Minibinder variants against an Activator of Hsp90 ATPase homologue 1/2-like C-terminal domain-containing protein

The target is an Activator of Hsp90 ATPase homologue 1/2-like C-terminal domain-containing protein.

Target sequence: MIEKTEILNDRLFGVDPATLFDAFADPAKLAAWWGPDGFTNEIHEFDLKPGGRWVILMRTEEGAEFLNHSTFQEVVAPERIVFLHHDPIHVFTLEMDFQPENGGTRLSWRMLMEPNEENIQFKQFIAYANEQNFDRLERVLGLSMASSG

Starting binder sequence: GKKTREDQIKEIYEEYEEKMRKLHEEGKREEIKKALPEFPEEVEERVPPEDTIEGYVVMDFLYKLVREFLQ

Backbone model:
Amino acid sequence: MIEKTEILNDRLFGVDPATLFDAFADPAKLAAWWGPDGFTNEIHEFDLKPGGRWVILMRTEEGAEFLNHSTFQEVVAPERIVFLHHDPIHVFTLEMDFQPENGGTRLSWRMLMEPNEENIQFKQFIAYANEQNFDRLERVLGLSMASSG
Amino acid sequence: GKKTREDQIKEIYEEYEEKMRKLHEEGKREEIKKALPEFPEEVEERVPPEDTIEGYVVMDFLYKLVREFLQ
């Protein structure tokens, strides 16, 4: 068995697991927040079941385009989504777990990649980009201002 | 005229593509492996990425070099 390198991100969201899961499972909602800062997206295919395809075009204002091809491996509503990202850039698996915690949901992302130098080199950058993605998720759910209330 | 930041990153990528192509034609796989991490280091020195978008552009170019010369 070849050991993988992993990137871990997690955050407590102030909504129940079904509400948080729905932000991933409804393609109209997913399209509103998926991606780090500066990216918009267009979902071409979204078959949320084991073996289903996910094809999503990521765009920047400058016109760069990254057509992402993924396959869902596990879908257990409202607890877990796992997908394998095939291209572009690098191959990875993203395991997402939605655990009830303190009246809300702890979302955990575990990204698994081959332990080559190029993947290792970018781990901190990717972890930072994933935090931006969580920030966007909080905003679409109306939660980012609630931390002060 | 002035080049965009992405144009400058692309120029660095092209320098490394040419270097690696010559090494590849000479069968120098270990020298390609040594040169690969130099590309993002050179970008950081000459055109340090200002945002997440530029970081992904650099990653995309890096993995193009991997696919072309180390696969």
């Amino acid at each position: 068995m070849i050991e993988k390198t992993e990137i871990l991100n997690d955050r407590l969201f102030g909504v129940d697991p079904a509400t948080l899961f729905d932000a991933f499972a409804d393609p109209a909602k997913l399209a509103a927040w998926w991606g780090p800062d500066g990216f918009t997206n267009e979902i071409h295919e979204f078959d949320l079941k084991p073996g289903g395809r996910w094809v999503i075009l990521m765009r920047t204002e400058e016109g760069a385009e990254f057509l992402n091809h993924s396959t869902f491996q596990e879908v257990v509503a409202p607890e877990r989504i796992v997908f394998l990202h095939h291209d572009p850039i690098h191959v990875f698996t993203l395991e997402m777990d939605f655990q009830p915690e303190n009246g809300g949901t702890r979302l955990s992302w575990r990204m698994l990649m081959e332990p080559n130098e190029e993947n290792i080199q970018f781990k901190q950058f990717i972890a930072y980009a994933n935090e931006q993605n969580f920030d966007r998720l909080e905003r679409v759910l109306g939660l980012s201002m609630a931390s002060s209330g | 005229g002035k080049k965009t930041r992405e144009d400058q990153i692309k120029e660095i990528y092209e320098e490394y593509e040419e270097k690696m192509r010559k090494l590849h034609e000479e069968g120098k796989r270990e020298e390609i492996k040594k040169a690969l991490p130099e590309f993002p280091e050179e970008v950081e020195e000459r055109v340090p990425p200002e945002d997440t978008i530029e970081g992904y552009v650099v990653m995309d170019f890096l993995y193009k070099l991997v696919r072309e010369f180390l696969q």

All structures and outcomes here are computed predictions, and no ranking rests on a measured affinity.

Step 1. Y63F/V66F alters helix 3 of the starting binder, the first reference. Y63 contacts target I89, H90 and E118 and hydrogen-bonds to N119, while V66 only grazes target E118. The pair ranks worse. No reliable bound structure emerges, and the lost hydroxyl cannot be separated from the added bulk.

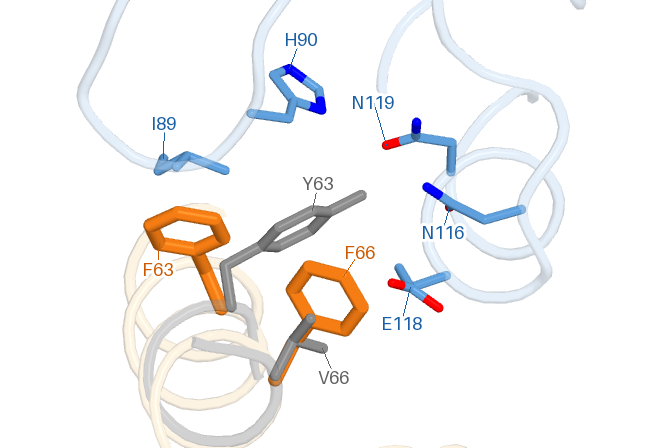
Y63F/V66F overlaid on the reference pose near target I89, H90, E118 and N119, with old side chains gray, new ones orange and target residues blue. Each close-up shows one of several predicted models, with close polar atoms joined by dashes; the text goes by what most predictions agree on, which may be fewer bonds.

Step 2. Y63F alone removes the hydroxyl from the tyrosine that hydrogen-bonds to the side chain and backbone of target N119. Predicted binding is weaker. The binder's placement becomes uncertain, suggesting that these bonds help anchor this particular reference.

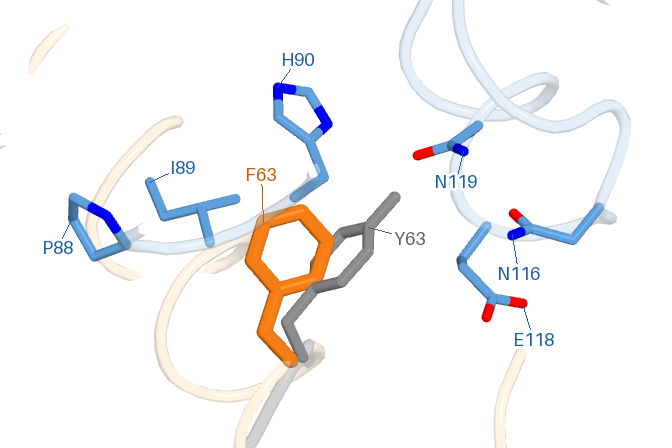
Y63F overlaid on the reference pose beside target I89, H90 and N119.

Step 3. L36R/L62R replaces two binder leucines: L36 in helix 2 scarcely reaches target E118, and L62 in helix 3 rests against target E118 and F122. Together the edits are expected to hurt. The model cannot place the variant reliably. A charge beside target F122 may be unfavorable, though either arginine could be responsible.

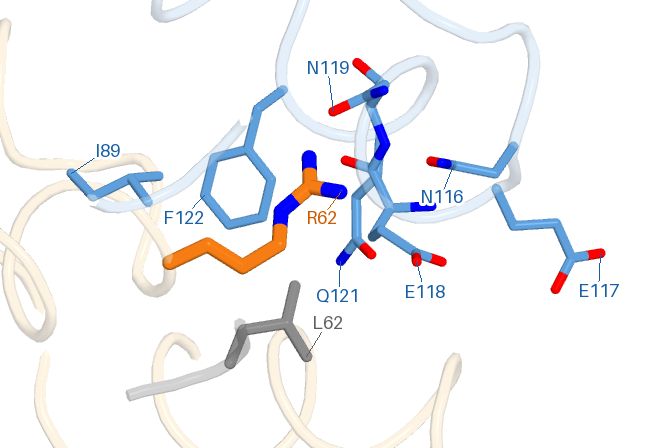
L62R overlaid on the reference pose near target E118 and F122.

Step 4. L62Y puts an aromatic ring in place of the leucine touching target E118 and F122. The modelled interaction gets stronger, and this variant becomes the reference. Y62 lies against target F122, which binder P40 now also reaches, while binder Y63 loses its packing against target E118. Contact between the two aromatic rings plausibly explains the gain.

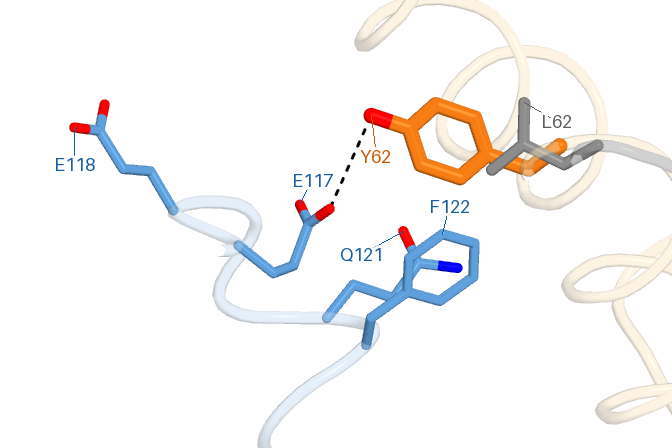
L62Y beside target E118, Q121 and F122.

Step 5. D60Q lengthens and neutralizes a helix 3 side chain that touches target I89. The variant ranks worse. It has no dependable pose, and the original contact does not explain the preference for aspartate.

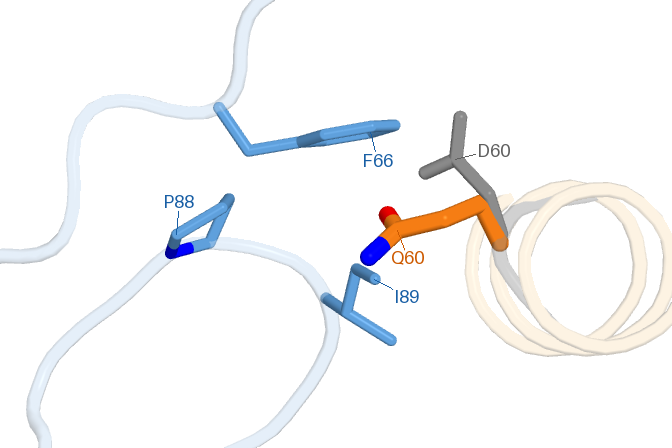
D60Q overlaid on the reference pose near target F66 and I89.

Step 6. T52K changes a threonine at the start of helix 3 that sits against target P36 and F125 and hydrogen-bonds to Q132. Predicted binding is much weaker. No clear binding mode remains, probably because a long, charged chain fits poorly where a short one meets both nonpolar and polar partners.

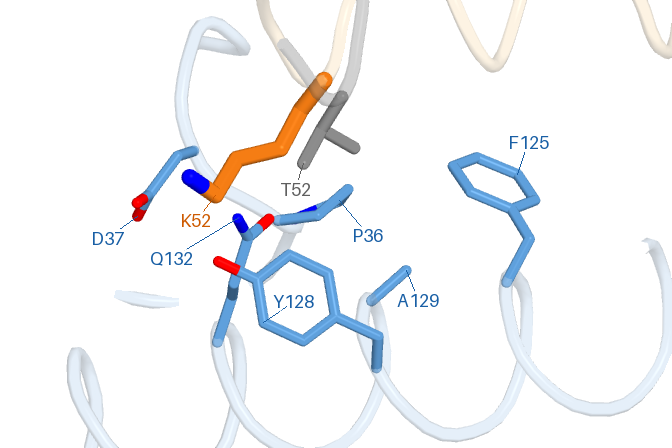
T52K overlaid on the reference pose among target P36, F125 and Q132.

Step 7. V58F enlarges a helix 3 valine in contact with target F122. This is expected to hurt considerably. With no trustworthy pose to inspect, one possibility is that the ring crowds the interface or the binder's own helices.

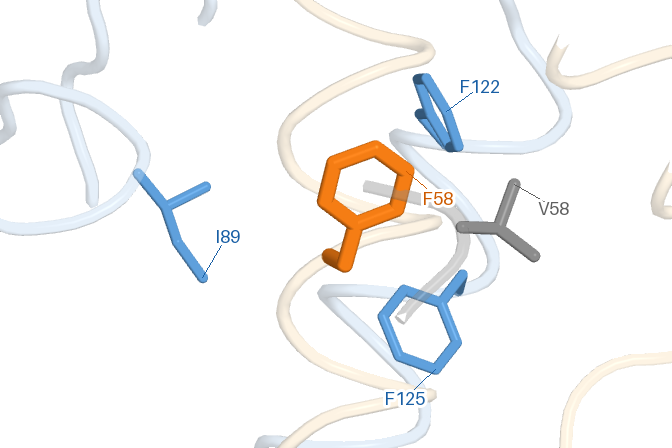
V58F overlaid on the reference pose near target F122 and F125.

Step 8. T52W/Y62L replaces the threonine that meets target P36, F125 and Q132, and reverts the tyrosine on target F122. The pair ranks far worse. Its contacts cannot be assigned reliably. The reversion gives up the gain of step 4, and tryptophan may be too large for position 52, but its share is not isolated.

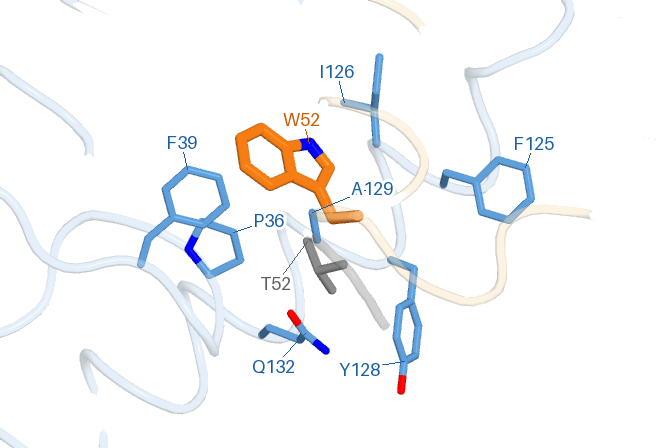
T52W among target P36, F125, Y128 and Q132.

Step 9. M59A shortens a helix 3 methionine that reaches target I89, H90, F122, F125 and I126. The modelled interaction gets much weaker. The binder has no well-defined placement, likely because alanine cannot fill the hydrophobic hollow that the flexible methionine occupies.

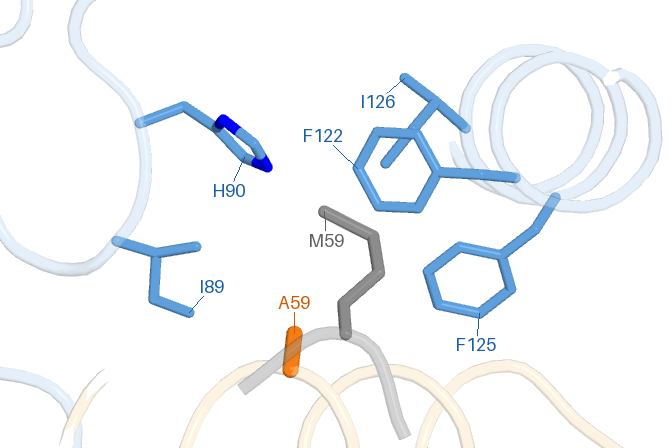
M59A facing target I89, H90, F122, F125 and I126.

Step 10. I53E introduces an acid where a helix 3 isoleucine touches target G38, F39 and T60. Predicted binding is far weaker. The pose is unresolved, but a carboxylate here would plausibly be partly buried and repelled by nearby target E61 and E62.

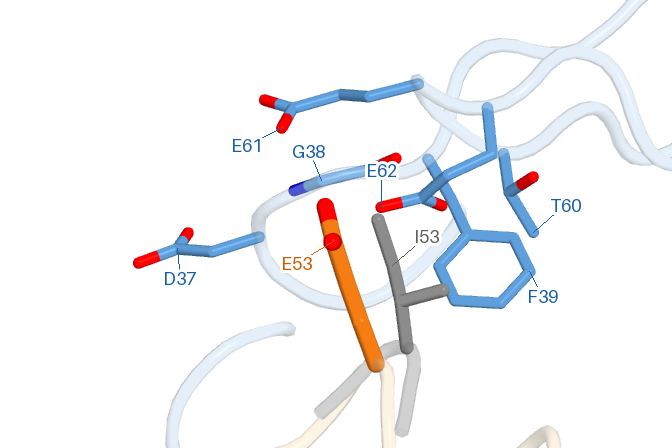
I53E near target G38, F39, T60, E61 and E62.

Step 11. P40L/D51K changes a helix 2 proline touching target F122 and a loop aspartate close to the like charge of target E61. The variant ranks far better and becomes the reference. L40 contacts target Q121, and K51 forms a salt bridge with target E61. Binder E6 gains a hydrogen bond to target T60, and binder E6 and I53 both reach target E62. Meanwhile, binder V58 and M59 lose contact with target F122 and H90, respectively. Turning repulsion into attraction probably contributes, and leucine may suit the helix better than proline, but neither edit is tested alone.

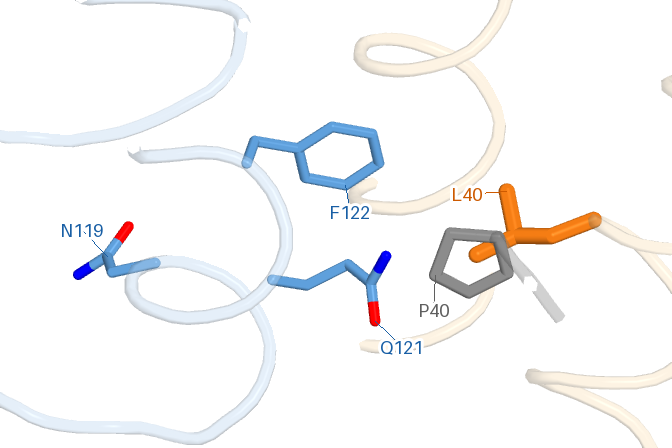
P40L beside target Q121 and F122.

Step 12. T52V exchanges a hydroxyl for a methyl group in the residue that touches target P36 and F125 and hydrogen-bonds to Q132. The edit is expected to hurt. Valine keeps those neighbors and adds target Y128 and A129, but the hydrogen bond disappears, as does one from binder Y63 to target H90. Extra packing apparently does not repay the polar interactions lost.

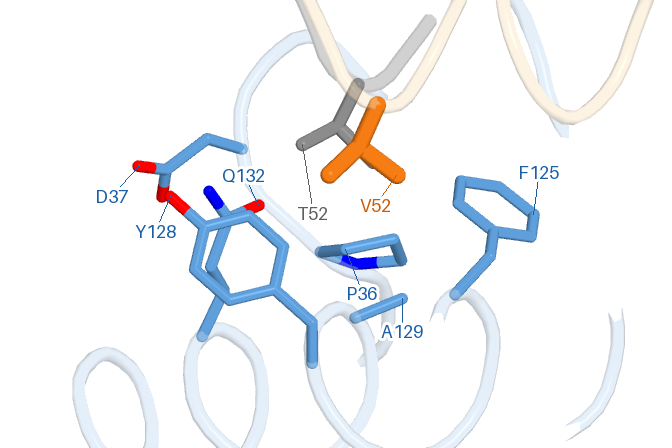
T52V among target P36, F125, Y128, A129 and Q132.

Step 13. Y56H alters a helix 3 tyrosine lying against target P36, F39, F125 and A129. The modelled interaction gets far weaker. No convincing complex is predicted, and the smaller, more polar ring presumably covers this nonpolar patch poorly.

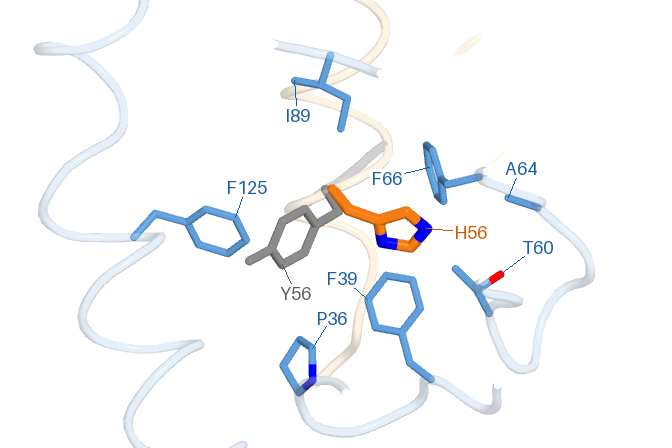
Y56H overlaid on the reference pose near target P36, F39 and F125.

Step 14. I53A trims the isoleucine that now contacts target G38, F39, T60, E61 and E62. Predicted binding is stronger, and the edit joins the reference. A53 still touches target G38, F39 and T60 and makes a main-chain hydrogen bond with D37. Near the binder's N terminus, T4 and R5 engage target E62, and E6 bonds to the backbone of target A64. A small side chain may let the backbones approach more closely, outweighing some lost packing at binder T52 and Y63.

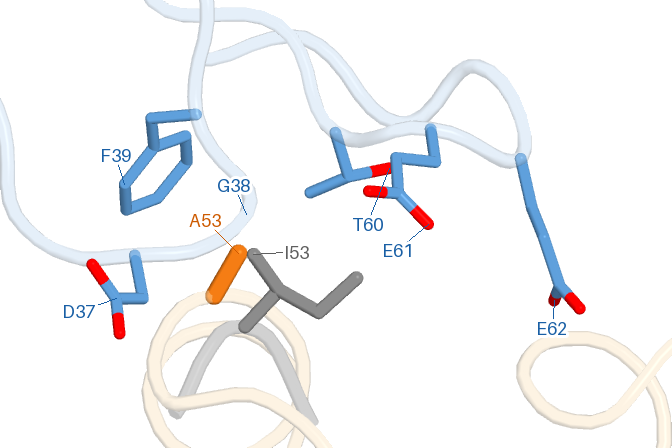
I53A beside target D37, G38, F39 and T60.

Step 15. E6K reverses the charge of a helix 1 glutamate that hydrogen-bonds to target T60 and the A64 backbone and lies against the acidic E62. The variant ranks far worse. It lacks a reliable pose, although charge alone would favor lysine. Lysine cannot accept hydrogen bonds as glutamate does, and its charged tip may be poorly accommodated here, but the cause is uncertain.

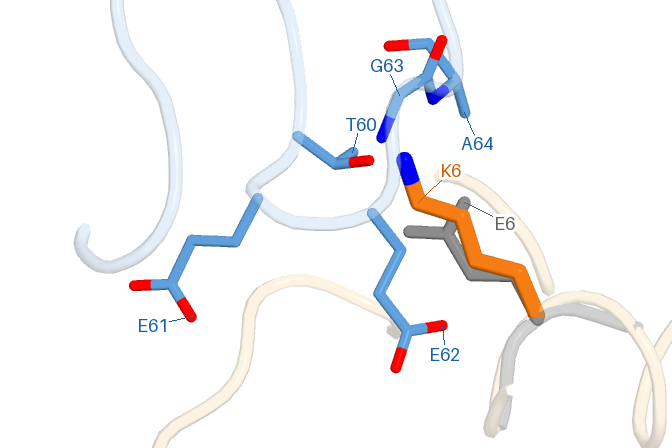
E6K overlaid on the reference pose near target T60, E62 and A64.

Step 16. Y62E substitutes an acid for the ring touching target E118 and F122. This is expected to hurt greatly. The binding geometry is undetermined, but glutamate would forfeit aromatic packing and probably repel target E118.

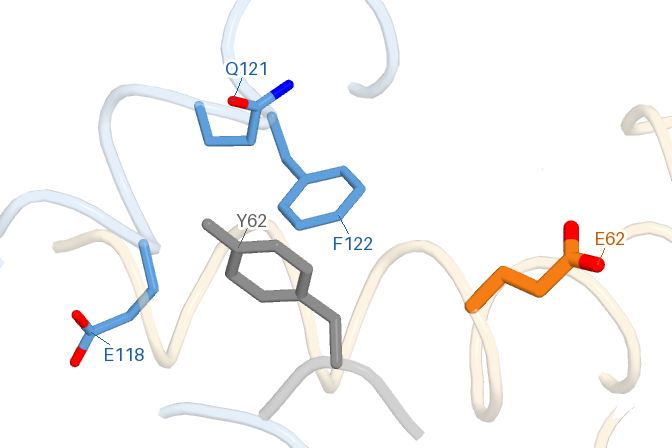
Y62E overlaid on the reference pose near target E118 and F122.

Step 17. Y63F returns in the current reference, where Y63 contacts target I89, H90, E118 and F122 and hydrogen-bonds to N119 and the E118 backbone. Predicted binding is essentially unchanged, and the reference keeps tyrosine. F63 retains the packing and touches target N119 without the hydrogen bonds. The contrast with step 2 suggests that the hydroxyl matters less once the interface is better supported elsewhere.

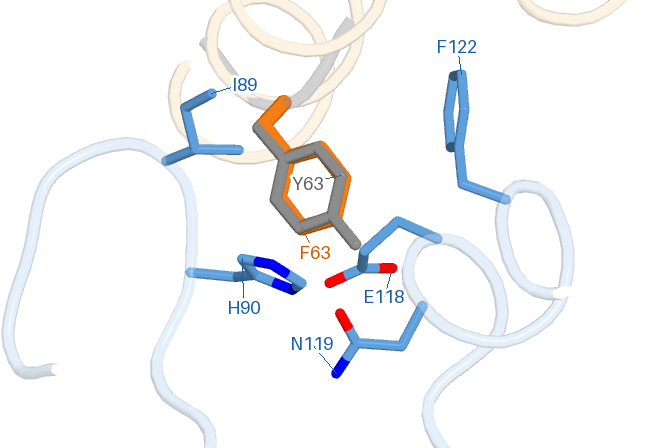
Y63F among target I89, H90, E118, N119 and F122.

Step 18. A53F enlarges the alanine that touches target G38, F39 and T60 and shares a backbone hydrogen bond with D37. The modelled interaction gets weaker. F53 extends to target E61 and E62, but neither it nor binder T52 keeps a backbone bond with target D37. Binder K51 and V57 also lose contact with target G38 and F66, respectively. The ring seems to wedge the surfaces apart.

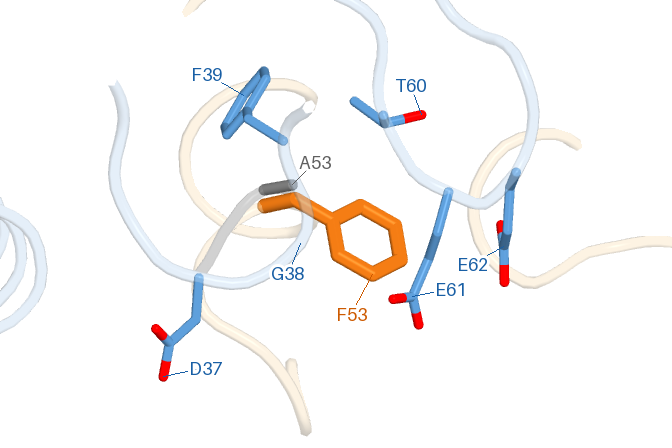
A53F near target D37, F39, T60, E61 and E62.

Step 19. E6I places a nonpolar residue where glutamate hydrogen-bonds to target T60 and A64 and adjoins E62. The variant ranks about the same, so the reference stands. I6 keeps its packing and backbone hydrogen bond with target E62, while the side-chain bonds vanish. Relief of charge repulsion may offset that loss, which by itself is therefore unlikely to explain step 15.

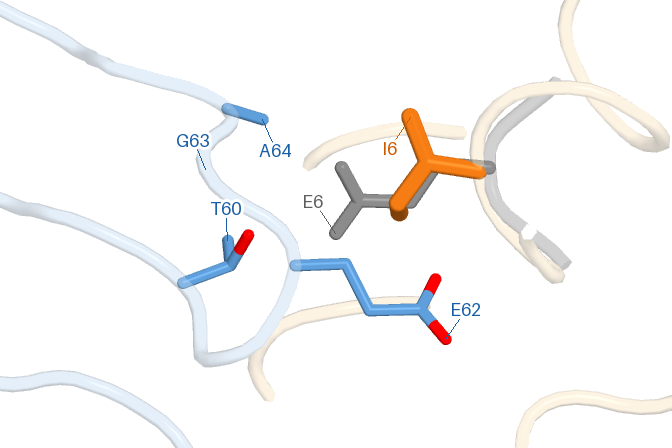
E6I beside target T60, E62 and A64.

The best design overall is the reference from step 14, which carries P40L/D51K/I53A/L62Y and ranks far better than the start.

Final binder sequence: GKKTREDQIKEIYEEYEEKMRKLHEEGKREEIKKALPEFLEEVEERVPPEKTAEGYVVMDFYYKLVREFLQ

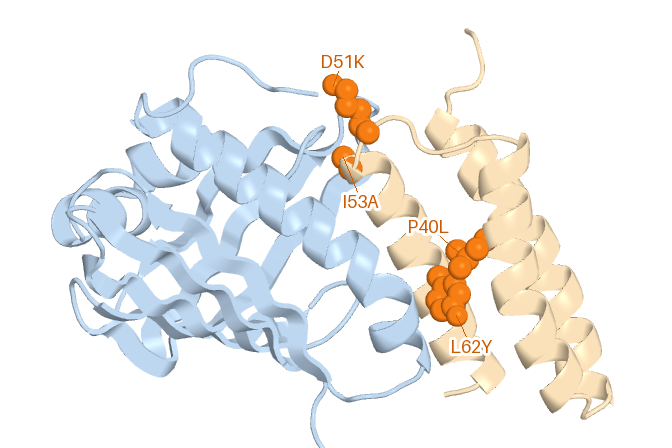
The final complex, with the target pale blue, the binder pale orange and side chains that differ from the start as orange spheres.

The predictions favor a binder whose helix 3 covers the target's nonpolar surface. Binder Y56 supplies a large ring against target P36, F39 and F125, and M59 a long hydrophobic chain between target I89, F122 and I126. Position 62 does best with tyrosine against target F122. Position 63 accepts either tyrosine or phenylalanine in the final design, with tyrosine the safer choice across backgrounds.

At the start of that helix, the predictions prefer small residues: threonine at 52 to hydrogen-bond with target Q132, and alanine at 53 beside the target backbone at D37 and G38. Lysine at 51, facing target E61, and leucine at 40 are favored as a pair, while position 6 tolerates glutamate or isoleucine. The binder edits to avoid are phenylalanine at 53 or 58, glutamate at 53 or 62, lysine at 6 or 52, valine at 52, glutamine at 60, and smaller side chains at 56 or 59.